Editing a nanobody against a plant AB hydrolase-1 domain-containing protein

The target was an AB hydrolase-1 domain-containing protein from Mesangiospermae, possibly a single domain of it.

Target sequence: MVKRKDLATAMNARIVGSGKETIVLAHGFGGDQSVWDKVLPDLAACHRVLLFDWCFSGAVKDPTLYDPVRYSSYDAFVEDLISILDEMKLTSTVFVGHSMSGMIGCIASVRRPDLFGRLVLVGPSPR

Starting nanobody, numbered sequentially along the chain: QVQLVESGGGLVQPGRSLRLSCAASGYDIRDGILAWYRQAPGKQRELVASIVPSGRTWYADSVKGRFTISRDNGKNTVYLQMNSLKPEDTAVYYCNVMLEGYWGQGTQVTVSS

Co-folded model of the target and the binder:
């Protein structure tokens, strides 16, 4: 399988803050990384925080990155998450998954337990 | 409980148009990726069109330029406008919330002279 190069860049991945512990914030279907704006300053004061946008997000510039045939199951999302974490050399992260991202994190942690130290599942639909 | 109810199917002549509707209840379509699938007799179900929450759309090559997916968030309803219909478009059309496993009962579209 050909690995997707520079996926972190294409999905607008960025690290904010500093600290030994890395927190990964994964937004749900109806948003982008800006859903975390109100909590980010507090988290980044004491932690490294990874944010990114899923490929279906309107914030992702390349519309061809989202292929709904490929993304008809959670597997493609899990592969993307794992790729970003590997590209950025992150391990033992605290993964915070909103909505559908909770399921993605659970599946990813089974496949790559080295990448996840803790999972935090944030509510179902916000509305 | 989530319900998706398709309507607007029927028998039409080639070259005509139909508009399918999918009314959702128990699920806010703003929160999901909505799709239309179709299944012709003896064939596998195929993805026809999808729309993501931001409004970005995708179409299968076989319908591109002829079909348009849209939604009305206020009515919690997804649409498929089908123009220039061909006999090969004959199928049962299903509304679906991708990844959530919610499917409608389907609506038959038959394109025949």
């Amino acid at each position: 399988m050909v690995k997707r190069k520079d996926l972190a860049t294409a999905m607008n991945a960025r690290i904010v803050g500093s600290g030994k512990e890395t927190i990964v914030l994964a937004h749900g279907f109806g948003g982008d990384q800006s859903v975390w704006d109100k909590v980010l300053p507090d988290l980044a004061a004491c932690h490294r925080v990874l944010l990114f946008d899923w490929c279906f997000s309107g914030a992702v510039k390349d519309p061809t990155l989202y292929d709904p045939v490929r993304y008809s199951s959670y597997d493609a999302f899990v592969e993307d998450l794992i790729s970003i974490l590997d590209e950025m050399k992150l391990t033992s992260t605290v993964f915070v998954g909103h909505s559908m991202s909770g399921m993605i994190g659970c599946i990813a942690s089974v496949r790559r337990p080295d990448l996840f130290g803790r999972l935090v599942l944030v509510g179902p639909s916000p509305r | 409980q989530v319900q998706l109810v398709e309507s607007g199917g029927g028998l039409v002549q080639p070259g005509r148009s139909l508009r399918l509707s999918c009314a959702a209840s128990g699920y806010d379509i703003r929160d999901g990726i909505l799709a239309w699938y179709r299944q012709a007799p003896g064939k596998q179900r195929e993805l026809v069109a999808s729309i993501v929450p931001s409004g970005r759309t995708w179409y299968a090559d076989s319908v591109k330029g002829r079909f348009t997916i849209s939604r009305d968030n206020g009515k919690n309803t997804v649409y498929l406008q089908m123009n220039s219909l061909k006999p090969e478009d004959t199928a049962v059309y299903y509304c679906n919330v991708m990844l959530e496993g919610y499917w409608g009962q389907g609506t038959q579209v038959t394109v025949s002279s």

All structures and binding outcomes here were predicted by computer, and none was checked by experiment.

1. The edits R30Q and W58M rendered the binder far less potent in the prediction than the starting sequence, which remained the working design. In CDR1, R30 had lain near the like charge of target R127, while W58 in CDR2 had rested against target loop residues P68 and V69. The mutant could not be placed reliably. Trading a broad ring for a flexible methionine may have cost more than removing the charge gained, but the two edits were not tested apart.

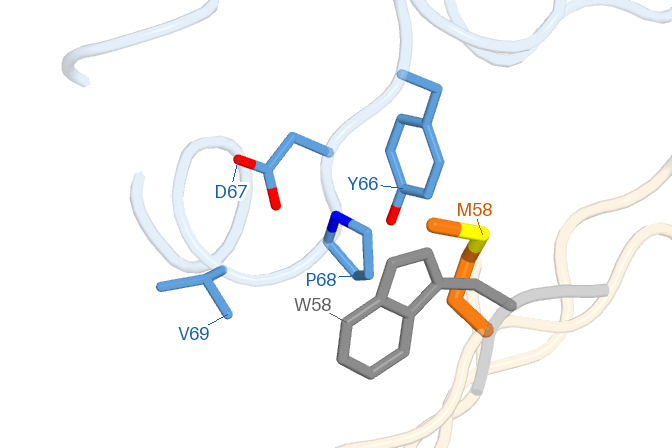
W58M beside target Y66, D67, P68 and V69, with the old side chain in gray, the new one in orange and target residues in blue. Only one of the repeated predictions is pictured each time, with dashes for its possible hydrogen bonds; a bond that most other predictions lack is treated as absent in the text.

2. According to the prediction, the mutant with R56K, L99Y and E100R bound worse than the working design, and it was set aside. Binder R56 in CDR2 had hydrogen-bonded to the backbone of target V60 and touched P63. In CDR3, L99 had nestled among target F29, S72, S73, Y74 and F77, whereas E100 only grazed F29. No dependable binding mode emerged. Tyrosine may have been too bulky for the leucine's site, and lysine may have been a poor substitute for arginine's branched hydrogen-bonding group.

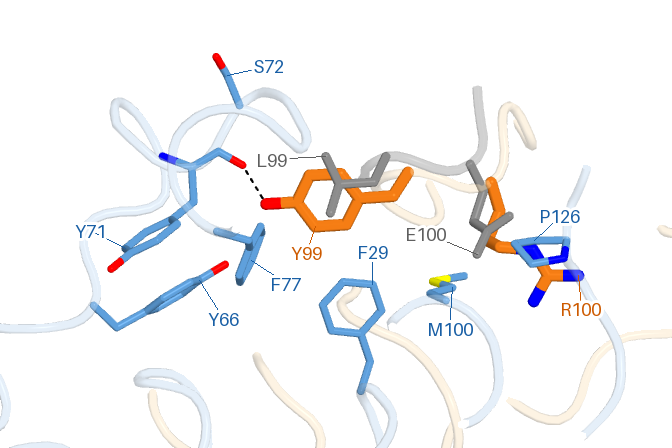
L99Y and E100R with target F29, Y66, Y71, F77, M100 and P126.

3. Carrying D31E, S54G and R56K, the binder was predicted to be weaker than the working design, and the edits were dropped. D31 in CDR1 had hydrogen-bonded to target S125, and S54 in CDR2 had brushed target F56 and G58. The mutant's position was uncertain. Lengthening the aspartate or replacing the arginine could each have disturbed a hydrogen bond. R56K had now appeared in two weaker mutants, though never alone.

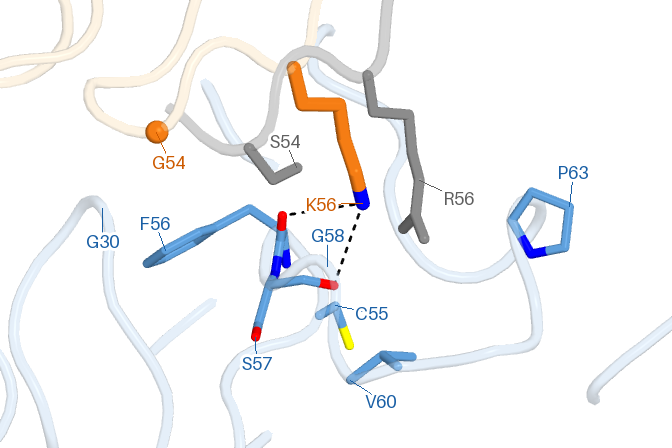
R56K and S54G near target F56, S57, G58, V60 and P63.

4. Set against the working design, the mutant with D28T and R30E was modelled as binding more weakly, and it was not kept. Both CDR1 positions lay near target R127, with D28 just reaching it. A glutamate at position 30 might have turned repulsion into attraction, yet no convincing complex formed, and the original contacts did not explain the loss.

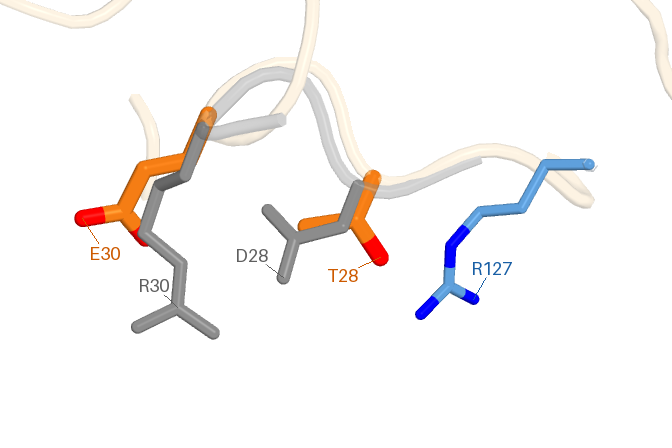
R30E and D28T alongside target R127.

5. Computed binding placed the mutant with S54D and L99G far below the working design, which stood unchanged. Its orientation on the target could not be established. Binder S54 had been peripheral, but glycine at position 99 removed the whole side chain that had met the aromatic rings of target F29, Y74 and F77. That lost hydrophobic contact was the likelier cause, although the added charge may have contributed.

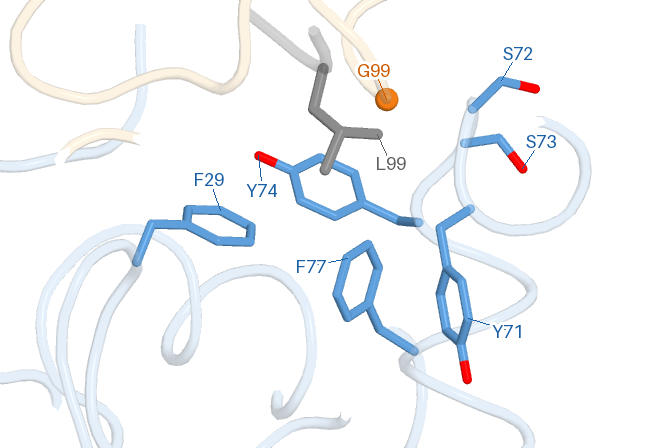
L99G amid target F29, Y71, S72, S73, Y74 and F77.

6. Together, D28T and W58Y made the binder less potent in the prediction, and neither was retained. Tyrosine kept an aromatic ring at the position facing target P68 and V69, but a smaller one. Without a trustworthy model of the complex, its new contacts were unknown. D28T, shared with mutant 4, could equally have been responsible.

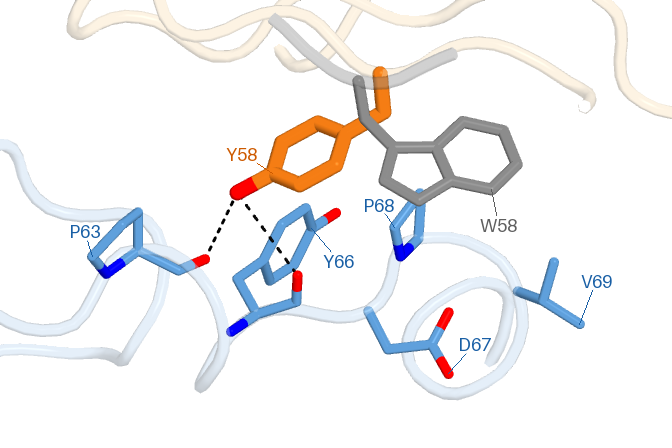
W58Y with target P63, Y66, D67, P68 and V69.

7. The S50N mutant was predicted to bind about as well as the working design, which therefore stayed in place. Serine at this CDR2 position had only skimmed target P68. Asparagine pressed more fully against it and formed a hydrogen bond to target Y66. The extra contact brought no clear benefit, perhaps because a polar group must give up hydrogen bonds to water before making one across an interface.

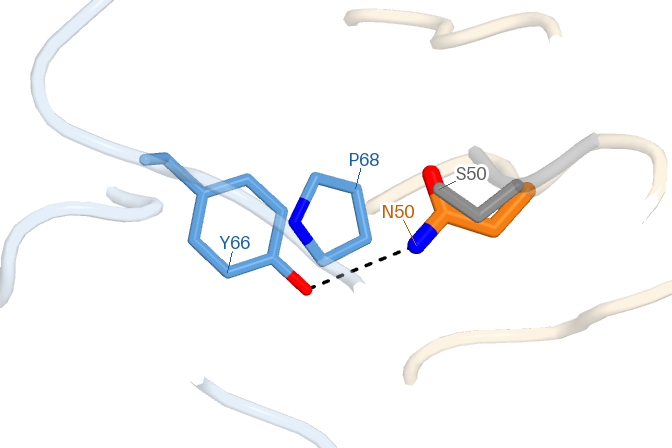
S50N next to target Y66 and P68.

8. With D31Y, I33V and E100Y, the binder was expected to be weaker than the working design, and the mutant was discarded. I33 in CDR1 had sat against target F29, F56 and Y66, and valine offered these rings one carbon fewer. Tyrosine at position 31 also removed the carboxylate of a residue that had bonded to target S125. Either change might have mattered, as might the new ring at position 100, but the mutant's placement was too uncertain to tell.

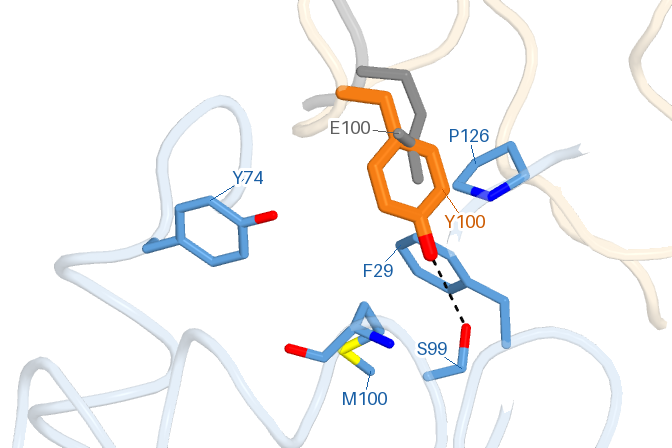
E100Y near target F29, Y74, S99, M100 and P126.

9. In a comparison of the I33R and W58K mutant with the working design, the mutant's predicted binding was far weaker, so it went no further. Both edits put a positive charge where a hydrophobic side chain had met the target: position 33 at F29, F56 and Y66, and position 58 at P68 and V69. No reliable arrangement was found, consistent with the cost of burying charges against largely nonpolar surfaces.

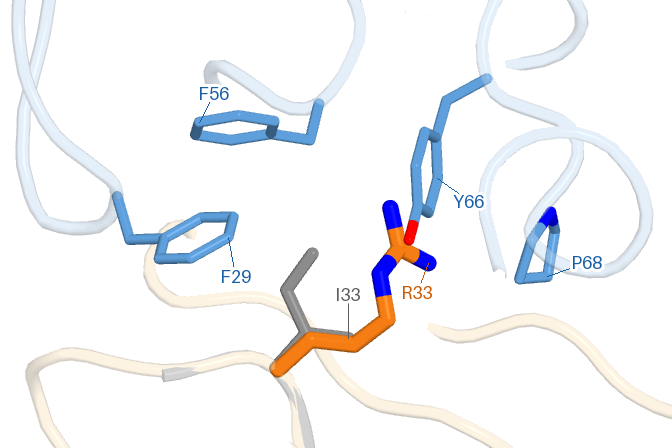
I33R, with the mutant laid onto the earlier design's pose, beside target F29, F56, Y66 and P68.

10. The prediction ranked the mutant with R30L and P53V above the working design, and it became the new working design. Leucine removed the positive charge near target R127 and lightly touched target G30. In CDR2, valine lay against G30 as proline had, while the backbone of binder L99 gained a hydrogen bond to target Y74. Relief of repulsion may have helped, but mutants 1 and 4 had also lost R30 and had not improved. Replacing the rigid proline may instead have let the binder settle differently, and neither edit could be credited alone.

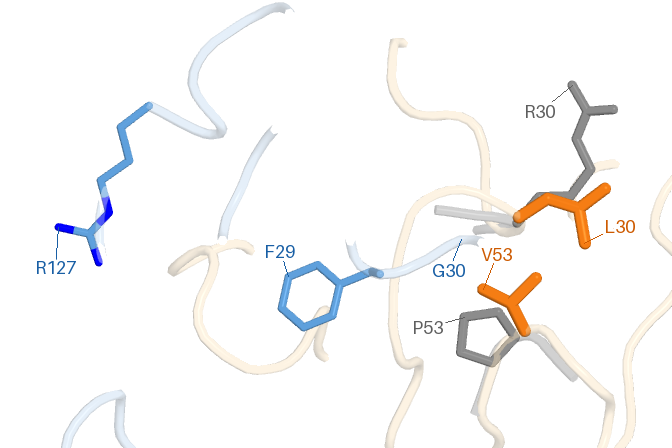
P53V and R30L with target F29, G30 and R127.

11. D31L left the binder less potent in the prediction, so the aspartate stayed. In the working design, D31 now made only glancing contact with target F29 and G30, and leucine kept just the touch on F29. This single edit showed that aspartate was preferred to leucine here, though such faint contacts hardly explained why. Aspartate may have supported the shape of CDR1 or better suited a partly exposed position.

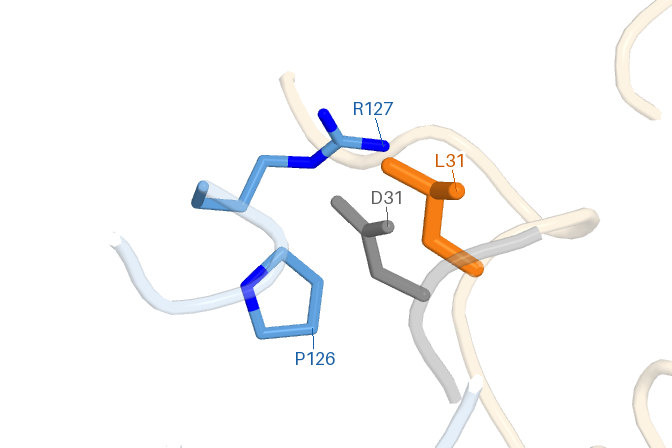
D31L shown with target P126 and R127.

12. According to the prediction, the M98T mutant bound better than the working design, and the edit was carried forward. Methionine in CDR3 had leaned on target P68 and S72, whereas threonine merely grazed target Y71. The gain belonged to this edit alone, even though the residue made less contact. A short, branched side chain may have relieved crowding or steadied the loop beside binder L99.

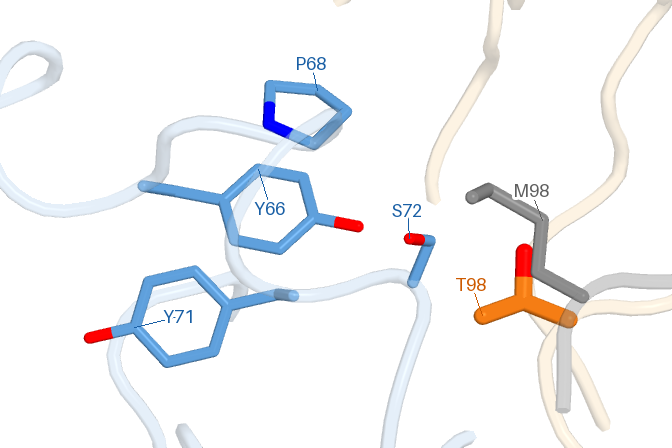
M98T among target Y66, P68, Y71 and S72.

13. Bearing I33Y, V52F and L99F, the binder was predicted to be much weaker than the working design, and all three edits were rejected. Binder I33 had contacted target F29 and F56, V52 in CDR2 had met Y66, and L99 had occupied the site lined by F29, Y74 and F77. The mutant found no well-defined position. Placing rings where compact aliphatic side chains already fitted probably overfilled the interface, although the offending position could not be identified.

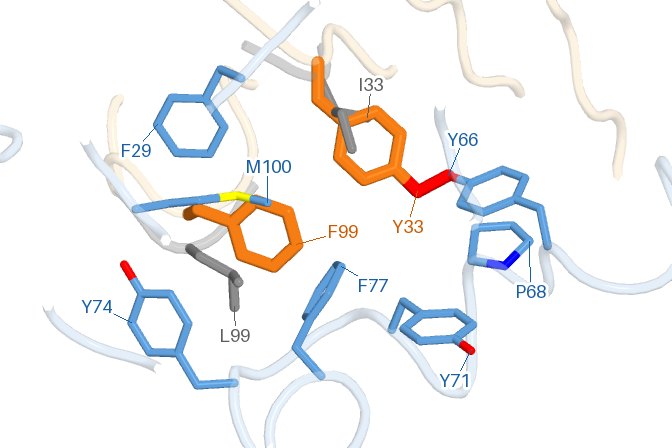
L99F and I33Y with target F29, Y66, P68, Y71, Y74 and F77.

14. The mutant with V53D, S54M and L99K, compared with the working design, bound far more weakly in the model and was abandoned. The binder shifted to a different pose. D53 had no stable contact, M54 met target C106 and L121, and K99 lay against target S92 and G117. Charges at positions 53 and 99 plausibly made the original site unfavorable, so the new contacts were better read as displacement than as useful additions.

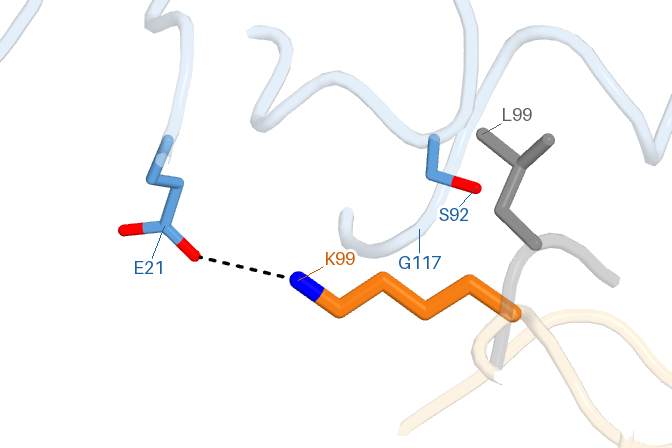
L99K, with the old binder laid onto the new pose, near target E21, S92 and G117.

15. Predicted binding put the mutant with L30P, R56G and L99P far below the working design, which was retained. No credible complex was obtained. Glycine removed the binder side chain that had reached target V60 and P63. Proline at position 99 replaced a well-seated leucine and lacked a backbone NH, which might have disrupted the hydrogen bond to target Y74. Both prolines could also have distorted their loops.

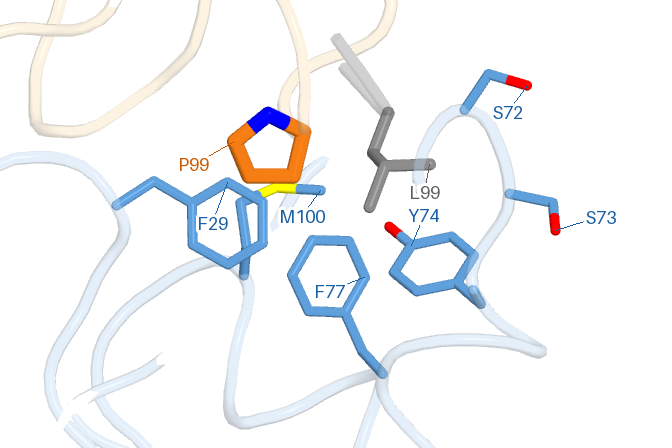
L99P, with the mutant laid onto the earlier design's pose, among target F29, S73, Y74, F77 and M100.

16. The combination of V53A, S54I and W58Y rendered the binder far less potent in the prediction, and it was not adopted. A53 still touched target G30, and I54 made fuller contact with target G58. Y58 lay against target Y66 and P68 instead of P68 and V69, while binder V52 lost its contact with Y66. The three edits may have shifted CDR2 unfavorably, but these modest changes did not fully account for so large a loss.

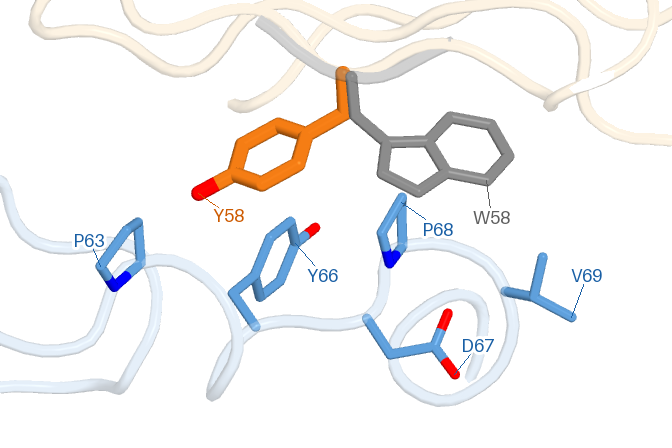
W58Y alongside target P63, Y66, P68 and V69.

17. The mutant with V53Q, W58F and L99I was predicted to bind far worse than the working design, which again stood. Q53 kept the contact with target G30, but F58 reached only P68. I99 met the same target residues as leucine without the backbone hydrogen bond to Y74, and binder V52 again lost touch with target Y66. Several small losses may have added up. Both this mutant and the previous one had replaced V53, which suggested, without proving, that valine helped position CDR2.

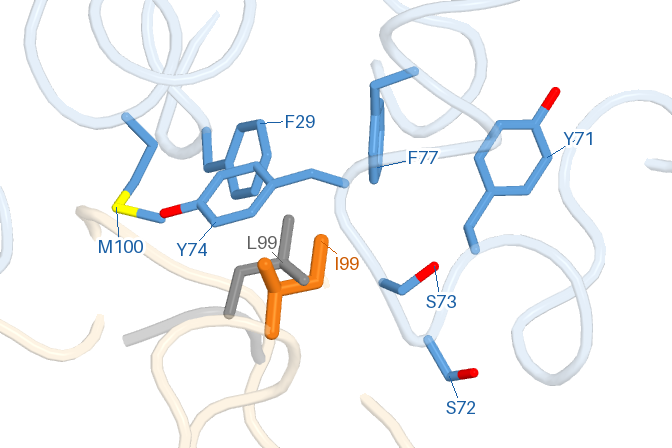
L99I within reach of target F29, S73, Y74, F77 and M100.

18. Carrying S54A, T98I and L99Y, the binder was expected to be much weaker than the working design, and the mutant was dropped. Binder S54 and T98 had made only slight contact, with target G58 and Y71 respectively. The mutant could not be positioned with confidence. As in mutants 2 and 13, a ring at position 99 accompanied a loss, suggesting limited room among the target's own rings, though the larger residue at position 98 may also have interfered.

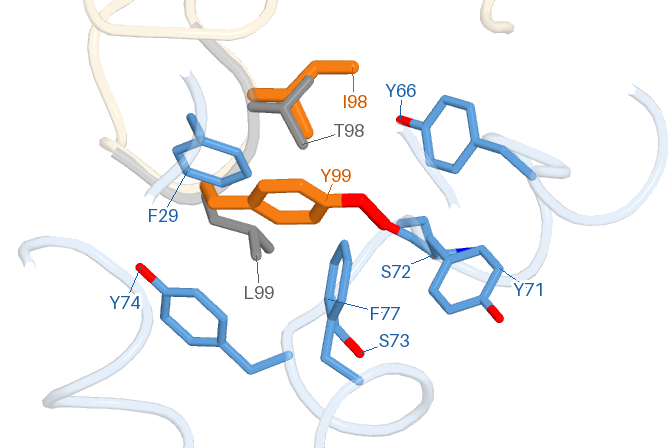
L99Y and T98I with target F29, Y71, S72, Y74 and F77.

19. Compared with the working design, the mutant with W58Y, E100I and G101D bound more tightly in the prediction, and it took over as the working design. Y58 hydrogen-bonded to the backbone of target P63 and lay against Y66 and P68. Binder I100 kept the glutamate's contact with target M100 and added P126, a nonpolar pair well suited to isoleucine, while D101 in CDR3 made no lasting contact. Binder Y27 also reached target M100 and P126, and I33 regained Y66, although L99 lost its backbone hydrogen bond to Y74. The wider hydrophobic contact plausibly explained the gain, but no edit was isolated. W58Y had also appeared in the weaker mutants 6 and 16, so any benefit from it seemed to depend on the accompanying residues.

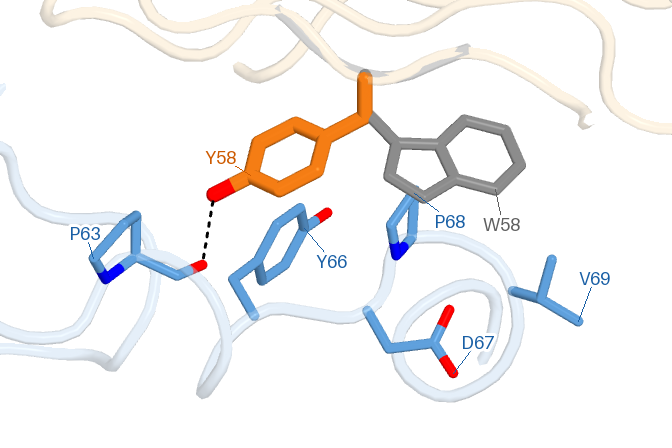
W58Y in the company of target P63, Y66, D67, P68 and V69.

Mutant 19 was the best design overall, carrying R30L, P53V, W58Y, M98T, E100I and G101D. Its predicted binding was far better than that of the starting nanobody, although the modelled interface was only moderately confident.

Final sequence: QVQLVESGGGLVQPGRSLRLSCAASGYDILDGILAWYRQAPGKQRELVASIVVSGRTYYADSVKGRFTISRDNGKNTVYLQMNSLKPEDTAVYYCNVTLIDYWGQGTQVTVSS

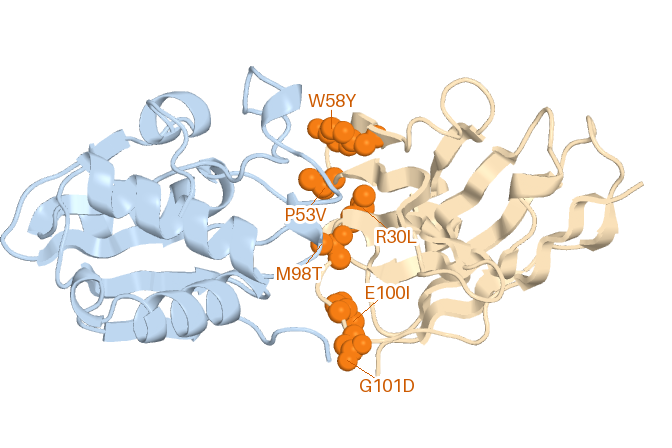
The whole final complex, with the target in pale blue, the binder in pale orange and side chains that differ from the start as orange spheres.

Against this target, the predictions favored compact aliphatic side chains facing its aromatic rings. Binder L99 met target F29, Y74, F77 and M100, while I33 and V52 lay against target F56 and Y66. Every mutant that altered these binder positions fared worse, though always with other edits present. The rest of the favored interface comprised an aromatic residue at position 58 and framework L47 around target P68, valine at position 53 against target G30, and arginine at position 56 beside target P63. Binder Y27 and I100 supplied hydrophobic cover for target M100 and P126.

Single edits supported threonine over methionine at binder position 98, and aspartate over leucine at position 31, whose backbone hydrogen-bonded to that of target G30 in the final model. The predictions argued against charges or bulky rings at binder positions 33 and 99, against glycine or proline at 99 and, more tentatively, against a positive charge near target R127. They also gave no reason to pursue contacts for their own sake, since an added hydrogen bond at position 50 made little difference and a smaller side chain at position 98 improved predicted binding.